# Point mutations in a minibinder against a Bdellovibrionota adenylate kinase

The target was adenylate kinase from Bdellovibrionota, an enzyme that transfers phosphate between adenine nucleotides. The site combined helices and loops, with aromatic side chains bordered by polar and charged ones. The binder was a 71-residue, three-helix protein. All structures and effects on binding were computed, and none was measured.

Target sequence: MKAIILGNSGSGKSWLGRKLSNIVRCNLIEMDKVFWEPGGFNKKRDSGILREEILKSTSSDSWVCEGVFGRIADLATPNANTIVLLDLSWDDCKKNLINRGPNYEDCQSESQAEQAFIELIDWAKDYSIRENHTSRKYHHDIYSVFEGEKILLKNREEVHDFVKKIENSI

Starting binder: QSSASFEKLSEKIQEWLLEKYMAAQAAGSSDPDDFVLSSADQLIFMSLMDELSDEETKRFYKLYEERKKKQ

The predicted pose of the binder on its target:
């Protein structure tokens, strides 16, 4: 399996990425982590270096790459054989985000965490409206032209059925 | 939104980006594992920075260095 997982915040892409990488016993490429130069939240990685890192990471026999960043997905698609699009409704994504709630451990105050949560909800709500590289439109464009195996998952039940299918094929 | 240059972003968005980056860099100099920005703020920051070219990104870092010198 050489799989790209795309979706909105609250769609379960990180959970699915970890689940699949554990089942297949392969590396998990997290788009949020490769975005930065080594050392965490530091500097945005140079585009040439990012390309080299993605090409290197996707040259292995199996891998899972998950995230919201369509530009990073574009770098991974040449080596991918599978694309998974988590196309849950906004209502489902919102329910998942609310169920997790604010991350009070990320912030110095309860008020700061609540404000950041409001901003996340607003940003995630914009997924179907915006047209940048983190948009539903951009993700669907990548999905639509992908020549490998294409998997569109629209709800939690379909996600769980897909995971079961992969477990049974190992 | 559109792939606008950093200079074309609203002044409010530019100040938001600089404020968040300055806060994160201050924490990083003390403890690289310290999460000053929430996971939500990091994601929003990344989505805005992702729309910048390499050239625009360099200009952002110059503005950060200039702001840092005034502290």
């Amino acid at each position: 399996m050489k799989a790209i997982i795309l979706g909105n915040s609250g769609s379960g892409k990180s959970w699915l990425g970890r689940k699949l990488s554990n089942i297949v016993r392969c590396n998990l490429i997290e788009m949020d982590k490769v975005f930065w130069e080594p050392g965490g939240f530091n500097k945005k990685r140079d585009s040439g270096i990012l390309r080299e890192e993605i090409l290197k990471s996707t040259s292995s026999d199996s891998w899972v790459c998950e995230g919201v960043f369509g530009r990073i997905a574009d770098l991974a698609t040449p080596n991918a054989n599978t694309i998974v699009l988590l196309d849950l409704s906004w209502d489902d994504c919102k329910k998942n985000l609310i169920n997790r709630g604010p991350n009070y451990e990320d912030c110095q105050s309860e008020s700061q965490a609540e404000q950041a949560f409001i901003e996340l909800i607003d940003w995630a709500k914009d997924y179907s409206i915006r047209e940048n590289h983190t948009s539903r439109k951009y993700h669907h464009d990548i999905y639509s032209v992908f020549e490998g195996e294409k998997i569109l998952l629209k709800n939690r039940e379909e996600v769980h059925d897909f995971v079961k299918k992969i477990e049974n094929s190992i | 939104q559109s792939s606008a240059s950093f200079e074309k972003l609203s002044e409010k968005i530019q100040e938001w980006l600089l404020e968040k980056y300055m806060a994160a860099q201050a924490a990083g100099s003390s403890d690289p594992d310290d999460f000053v920005l929430s996971s939500a703020d990091q994601l929003i920051f990344m989505s805005l920075m992702d729309e910048l070219s390499d050239e625009e990104t360099k200009r952002f870092y110059k503005l950060y260095e200039e702001r840092k010198k005034k502290q």

Initially, binder helix 2 lay across the target's Phe35, Trp36, Phe69 and Trp123. Helix 1 touched target Phe41 and Asn42, and helix 3 met target residues 43 to 47. Each mutant was compared with its parent, the best design up to that point.

## 1. Ser38→Ile

Introducing Ser38→Ile was predicted to leave binding intact. The serine, in the loop before helix 2, had only grazed target Asp106, Cys107 and Ala116, whereas isoleucine packed against Cys107. This gain may have been offset by losses nearby: binder Ser39 gave up a hydrogen bond to target Asp106, and binder Leu37 and Phe45 left target Phe41. The parent was kept.

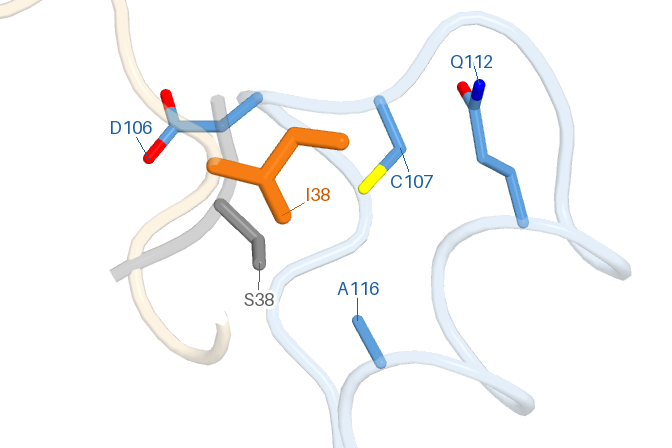
Ser38→Ile near target Asp106, Cys107, Gln112 and Ala116, with the old side chain gray, the new one orange and target residues blue. Throughout, dashed lines are the polar contacts of just the one model drawn; the text goes by what most predictions agree on, which may be fewer bonds.

## 2. Thr57→Ser

Computed binding strength for the Thr57→Ser mutant seemed level with the parent's. In helix 3, threonine had rested against target Lys44, and serine formed a hydrogen bond to it instead. Either small hydroxyl side chain apparently served, and threonine stayed.

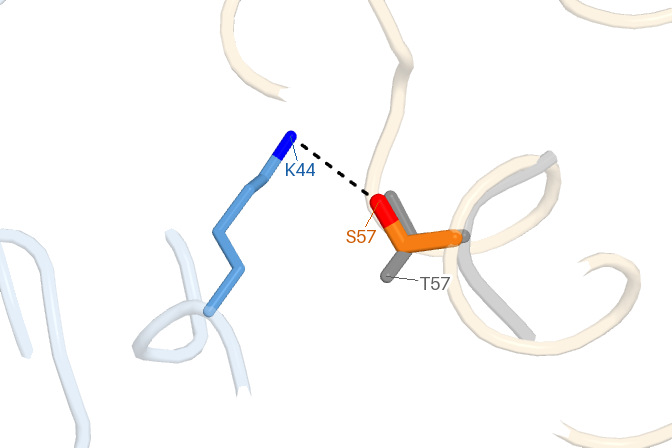
Thr57→Ser beside target Lys44.

## 3. Asp54→Lys

The modelled grip of the Asp54→Lys mutant loosened. This helix 3 aspartate had hydrogen-bonded to the side chain and backbone of target Ser47, despite lying near the like charge of target Asp46. Lysine removed that repulsion but yielded no reliable binding arrangement, suggesting that the hydrogen bonds mattered more. It was discarded.

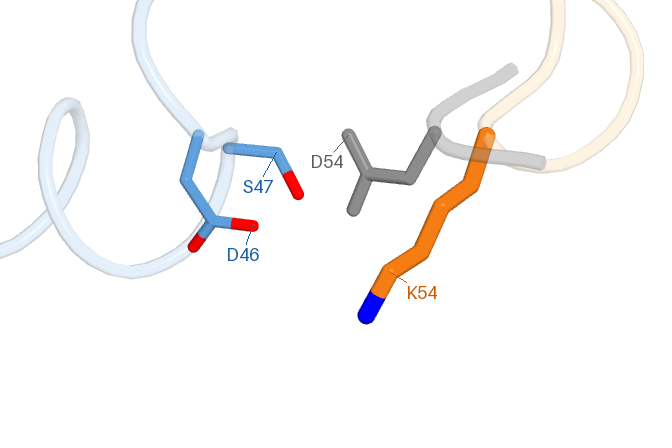
Asp54→Lys beside target Asp46 and Ser47.

## 4. Met46→Ile

The Met46→Ile mutant's predicted affinity was lower than the parent's. From helix 2, methionine had reached among target Asp32, Phe35, Trp36 and Phe69. With isoleucine, the binder could not be placed with confidence. A shorter, branched side chain probably could not follow this aromatic pocket as flexible methionine did, and methionine remained.

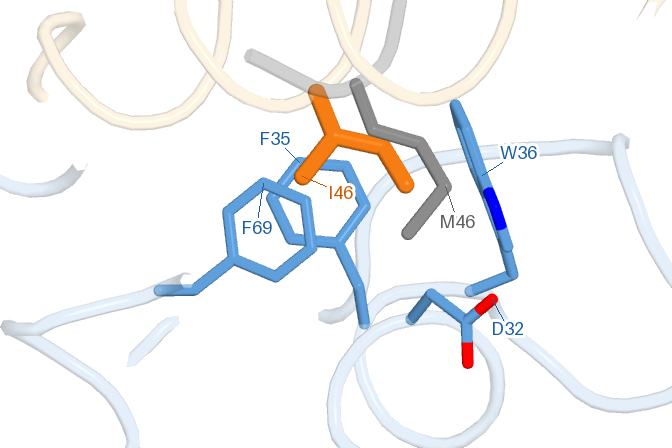
Met46→Ile among target Asp32, Phe35, Trp36 and Phe69.

## 5. Gln1→Met

Grafting Gln1→Met onto the parent left its computed grip unchanged. The terminal glutamine had brushed target Asn132, and methionine made no lasting contact. Elsewhere, binder Trp16 gained a hydrogen bond to target Glu119, while binder Leu37 and Phe45 lost their packing on target Phe41. The mutation was not adopted.

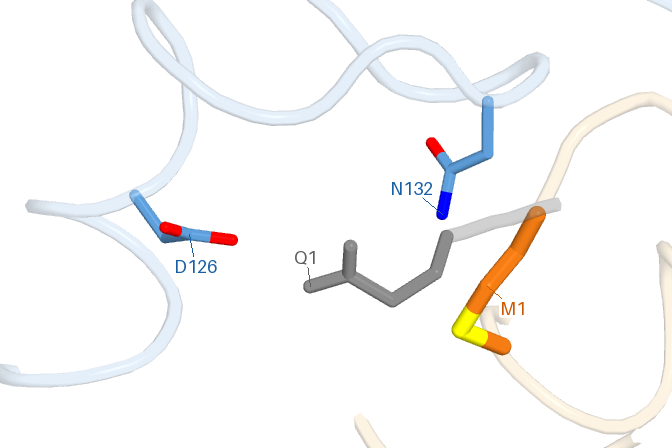
Gln1→Met near target Asp126 and Asn132.

## 6. Ala24→Ser

For Ala24→Ser, binding was expected to hold. The helix 1 alanine had packed against target Phe41, whereas the more polar serine found no consistent partner. That small hydrophobic contact therefore appeared dispensable, but the parent was retained.

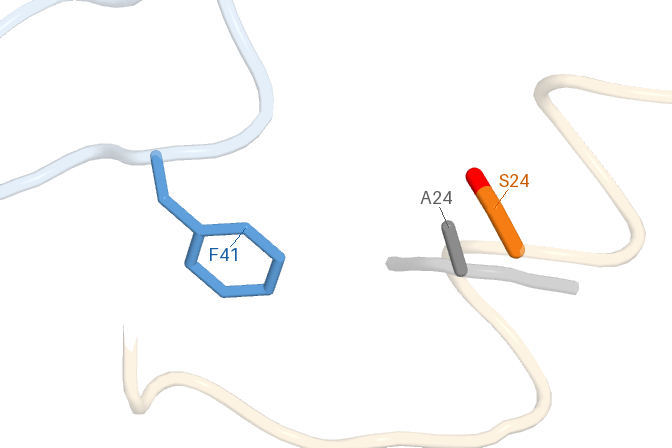
Ala24→Ser beside target Phe41.

## 7. Glu51→Lys

Introducing Glu51→Lys was predicted to lower binding sharply. At the end of helix 2, glutamate had lain against target Asn132 and His133, hydrogen-bonding to the histidine's side chain and backbone. The mutant had no dependable placement and was rejected. Lysine cannot accept hydrogen bonds through its side chain, and its charge may also have been unwelcome near target Arg71.

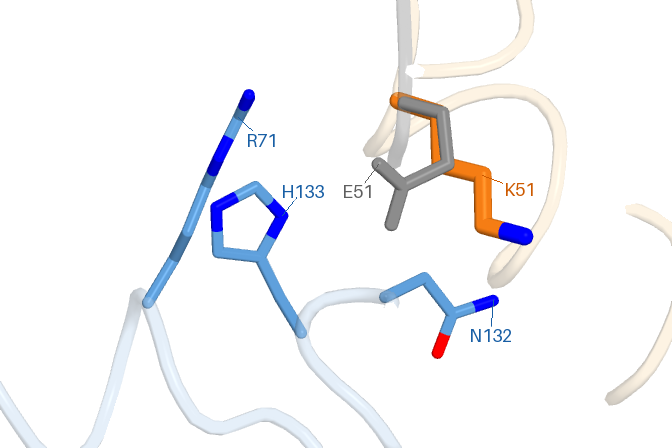
Glu51→Lys laid onto the parent's pose, with target Arg71, Asn132 and His133.

## 8. Asp54→Ala

Modelled binding strength for the Asp54→Ala mutant fell below the parent's, and its position on the target was uncertain. Like lysine, alanine removed both the repulsion from target Asp46 and the carboxylate available to bond with target Ser47. Since a small neutral residue and a long positive one both fared worse, the lost hydrogen bonds were the likeliest cause. Aspartate was kept.

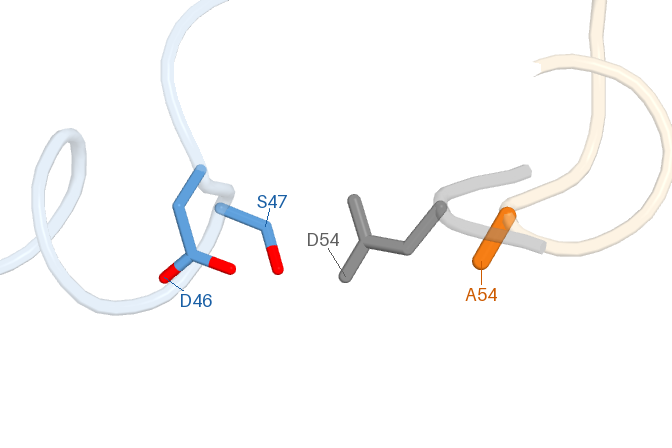
Asp54→Ala beside target Asp46 and Ser47.

## 9. Ser47→Asp

The predicted grip of the Ser47→Asp mutant tightened. In helix 2, the binder's serine had packed against and hydrogen-bonded to target Trp123. Aspartate preserved both contacts, added hydrogen bonds to target Asn132 and Thr134, and packed against Thr134. Binder Glu51 lost its packing on Asn132 and its bond to the His133 backbone, but a carboxylate engaging three partners evidently outweighed this. The mutant became the parent.

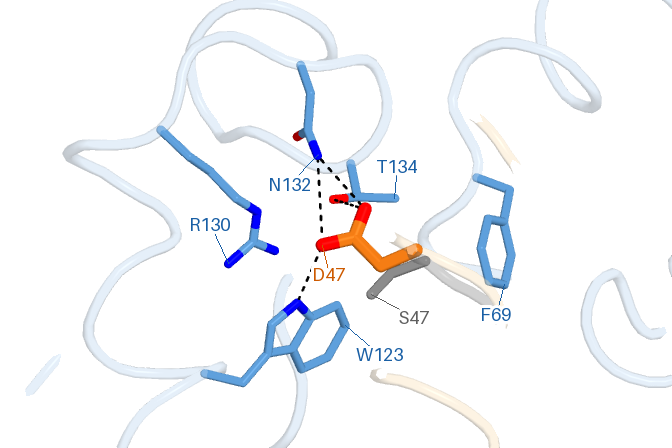
Ser47→Asp with target Phe69, Trp123, Arg130, Asn132 and Thr134.

## 10. Met46→Trp

Computed affinity for the Met46→Trp mutant was far below the parent's, and no credible complex emerged. Tryptophan was presumably too bulky and rigid for the space methionine had filled among target Asp32, Phe35, Trp36 and Phe69. Together with the isoleucine result, this suggested that the pocket selected for shape as well as hydrophobicity. The mutation was dropped.

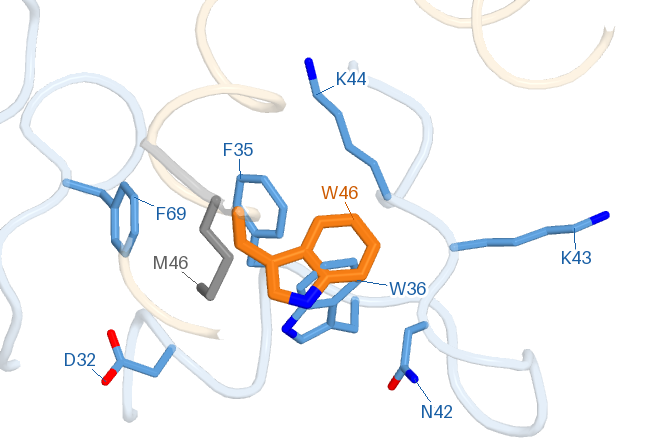
Met46→Trp laid onto the parent's pose, with target Asp32, Phe35, Trp36, Phe69 and the neighbouring loop.

## 11. Ala24→Asn

Grafting Ala24→Asn onto the parent greatly improved its predicted grip. In this parent, alanine had no stable target contact, and asparagine only skimmed target Gln108 and Gln112. The larger changes lay elsewhere on helix 1. Binder Trp16 gained a hydrogen bond and Lys20 a salt bridge, both to target Glu119, while binder Ala27 packed against target Gln108. Binder Gln25 lost its bond to the backbone of target Phe41, and binder Asp50 left target Phe35.

The benefit thus seemed to come from helix 1 settling against a different part of the target, although the contacts did not show why asparagine promoted this and serine, in the earlier parent, had not. The mutant became the new parent.

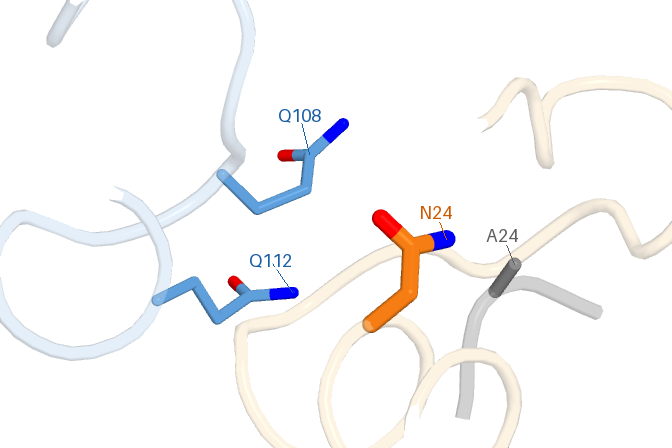
Ala24→Asn near target Gln108 and Gln112, with the old binder laid onto the new pose.

## 12. Leu43→Pro

For Leu43→Pro, binding was expected to fall steeply. Leucine had bridged target Phe69 and Trp123, whereas proline reached only Trp123 and, lacking an amide hydrogen, probably strained helix 2. The binder's Phe35 gained packing on target Trp36 and Asn42, but the Lys20 salt bridge, the Ala27 contact and the packing of binder Leu37 on target Asn42 disappeared. Leucine was retained.

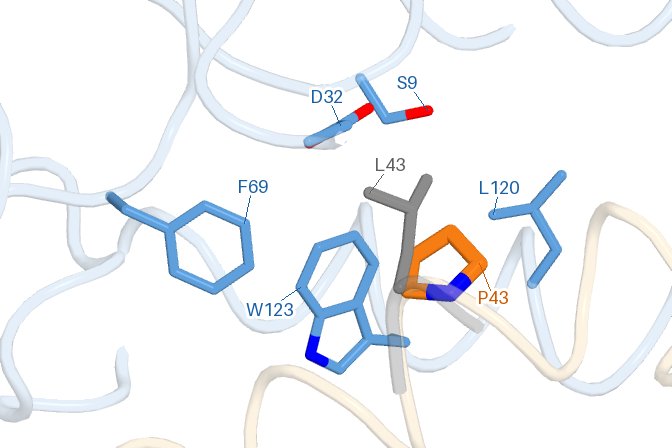
Leu43→Pro with target Ser9, Asp32, Phe69, Leu120 and Trp123.

## 13. Ser29→Gly

Introducing Ser29→Gly was predicted to weaken binding greatly. The serine, in the loop after helix 1, had made only glancing contact with target Gln108, and glycine made none that persisted. Binder Trp16, Lys20 and Ala27 lost their partners, while binder Tyr21 and Asn24 engaged target Asn42 and Phe41, respectively. A more flexible loop may have let helix 1 slip back towards its earlier position. The parent stood.

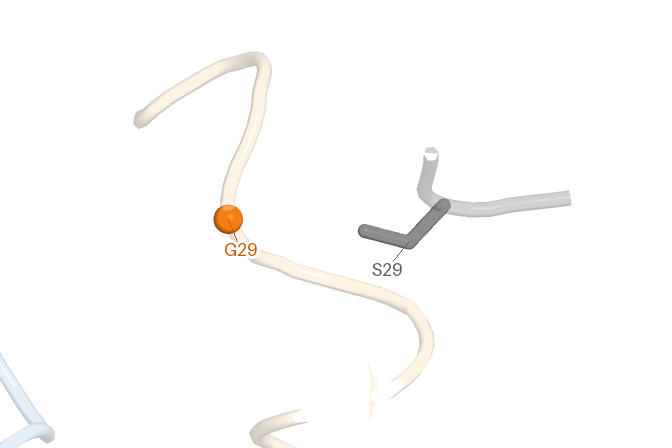
Ser29→Gly with the old binder laid onto the new pose and no target residue close enough to be drawn.

## 14. Ser38→Pro

Predicted binding strength for the Ser38→Pro mutant was much lower than the parent's. Serine now packed against target Asp106, a contact that proline did not maintain. Binder Lys20, Ala27 and Leu37 also lost contacts, although binder Tyr21 and Asp50 gained packing on target Asn42 and Phe35. Because isoleucine had been tolerated here in an earlier parent, proline's constraint on the backbone was a plausible cause. It was not carried forward.

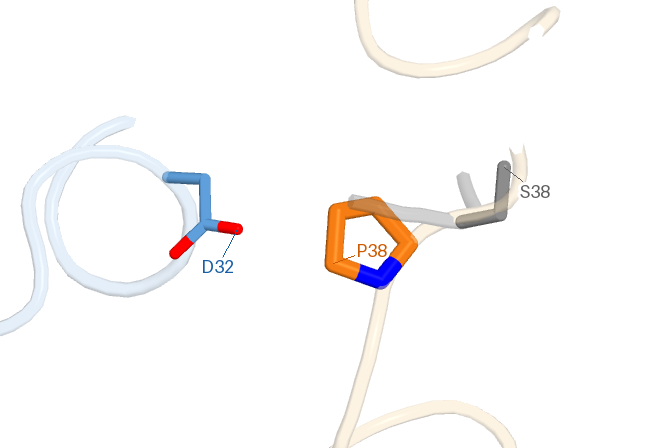
Ser38→Pro with target Asp32, the old binder laid onto the new pose.

## 15. Gln1→Met

On the current parent, the modelled grip of the Gln1→Met mutant loosened markedly, although the same mutation had earlier been neutral. Neither residue contacted the target steadily, so local contacts did not explain the result. Binder Asp50 regained target Phe35, while the Trp16, Lys20 and Ala27 contacts were lost. The helix 1 arrangement thus appeared sensitive even to remote changes, which also made local explanations for the preceding three mutants less certain. Glutamine stayed.

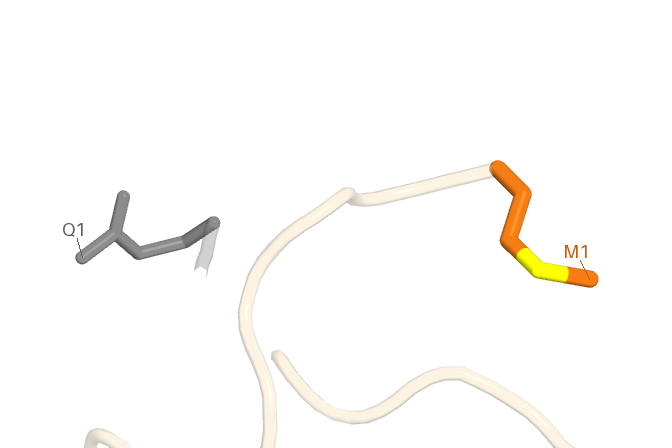
Gln1→Met with the old binder laid onto the new pose and no target residue within drawing range.

## 16. Asp33→Glu

The Asp33→Glu mutant's computed affinity was about the same as the parent's. This loop aspartate had no regular target partner, and the longer glutamate just reached target Phe41. Binder Asp54 lost its packing against target Asp46, with no apparent cost. The parent was kept.

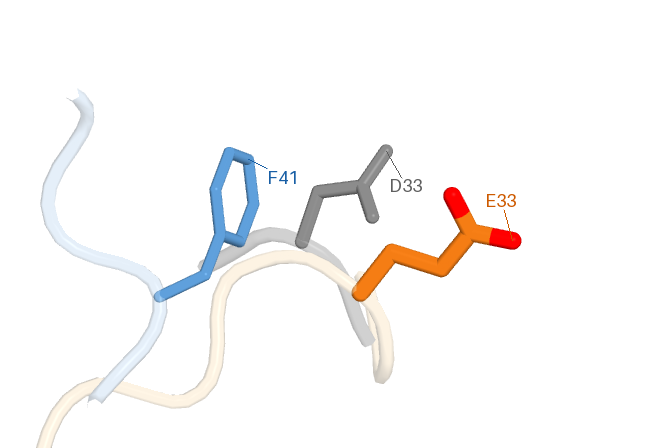
Asp33→Glu near target Phe41.

## The final design and the target's preferences

The best design was Ala24→Asn/Ser47→Asp. It was predicted to bind far better than the starting binder, with a confidently modelled interface.

Final binder: QSSASFEKLSEKIQEWLLEKYMANQAAGSSDPDDFVLSSADQLIFMDLMDELSDEETKRFYKLYEERKKKQ

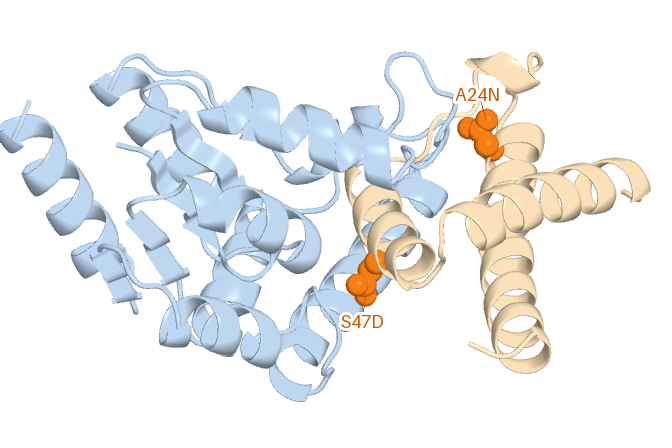
The final complex, with the target pale blue, the binder pale orange and the mutated side chains Asn24 and Asp47 as orange spheres.

The predictions favored a hydrophobic centre on binder helix 2, with flexible methionine at position 46 among target Phe35, Trp36 and Phe69, and leucine at 43 spanning target Phe69 and Trp123. Binder Ile44, Phe45 and Met49 extended this surface but were not varied. Around it, the preferred side chains were hydrogen-bond acceptors: aspartate at 47 for target Trp123, Asn132 and Thr134, and aspartate at 54 for target Ser47. Glutamate at 51 was much preferred to lysine in the starting design, although it had no firm contact in the final one.

On helix 1, the predictions favored asparagine at 24, accompanied by binder Trp16 and Lys20 bonding to target Glu119 and binder Ala27 resting on target Gln108. Conservative changes at binder positions 33 and 57 made little difference. The predictions argued against branched or bulky residues at 46, lysine at 51, loss of the carboxylate at 54, proline at 38 or 43, glycine at 29 and, once helix 1 had shifted, methionine at 1.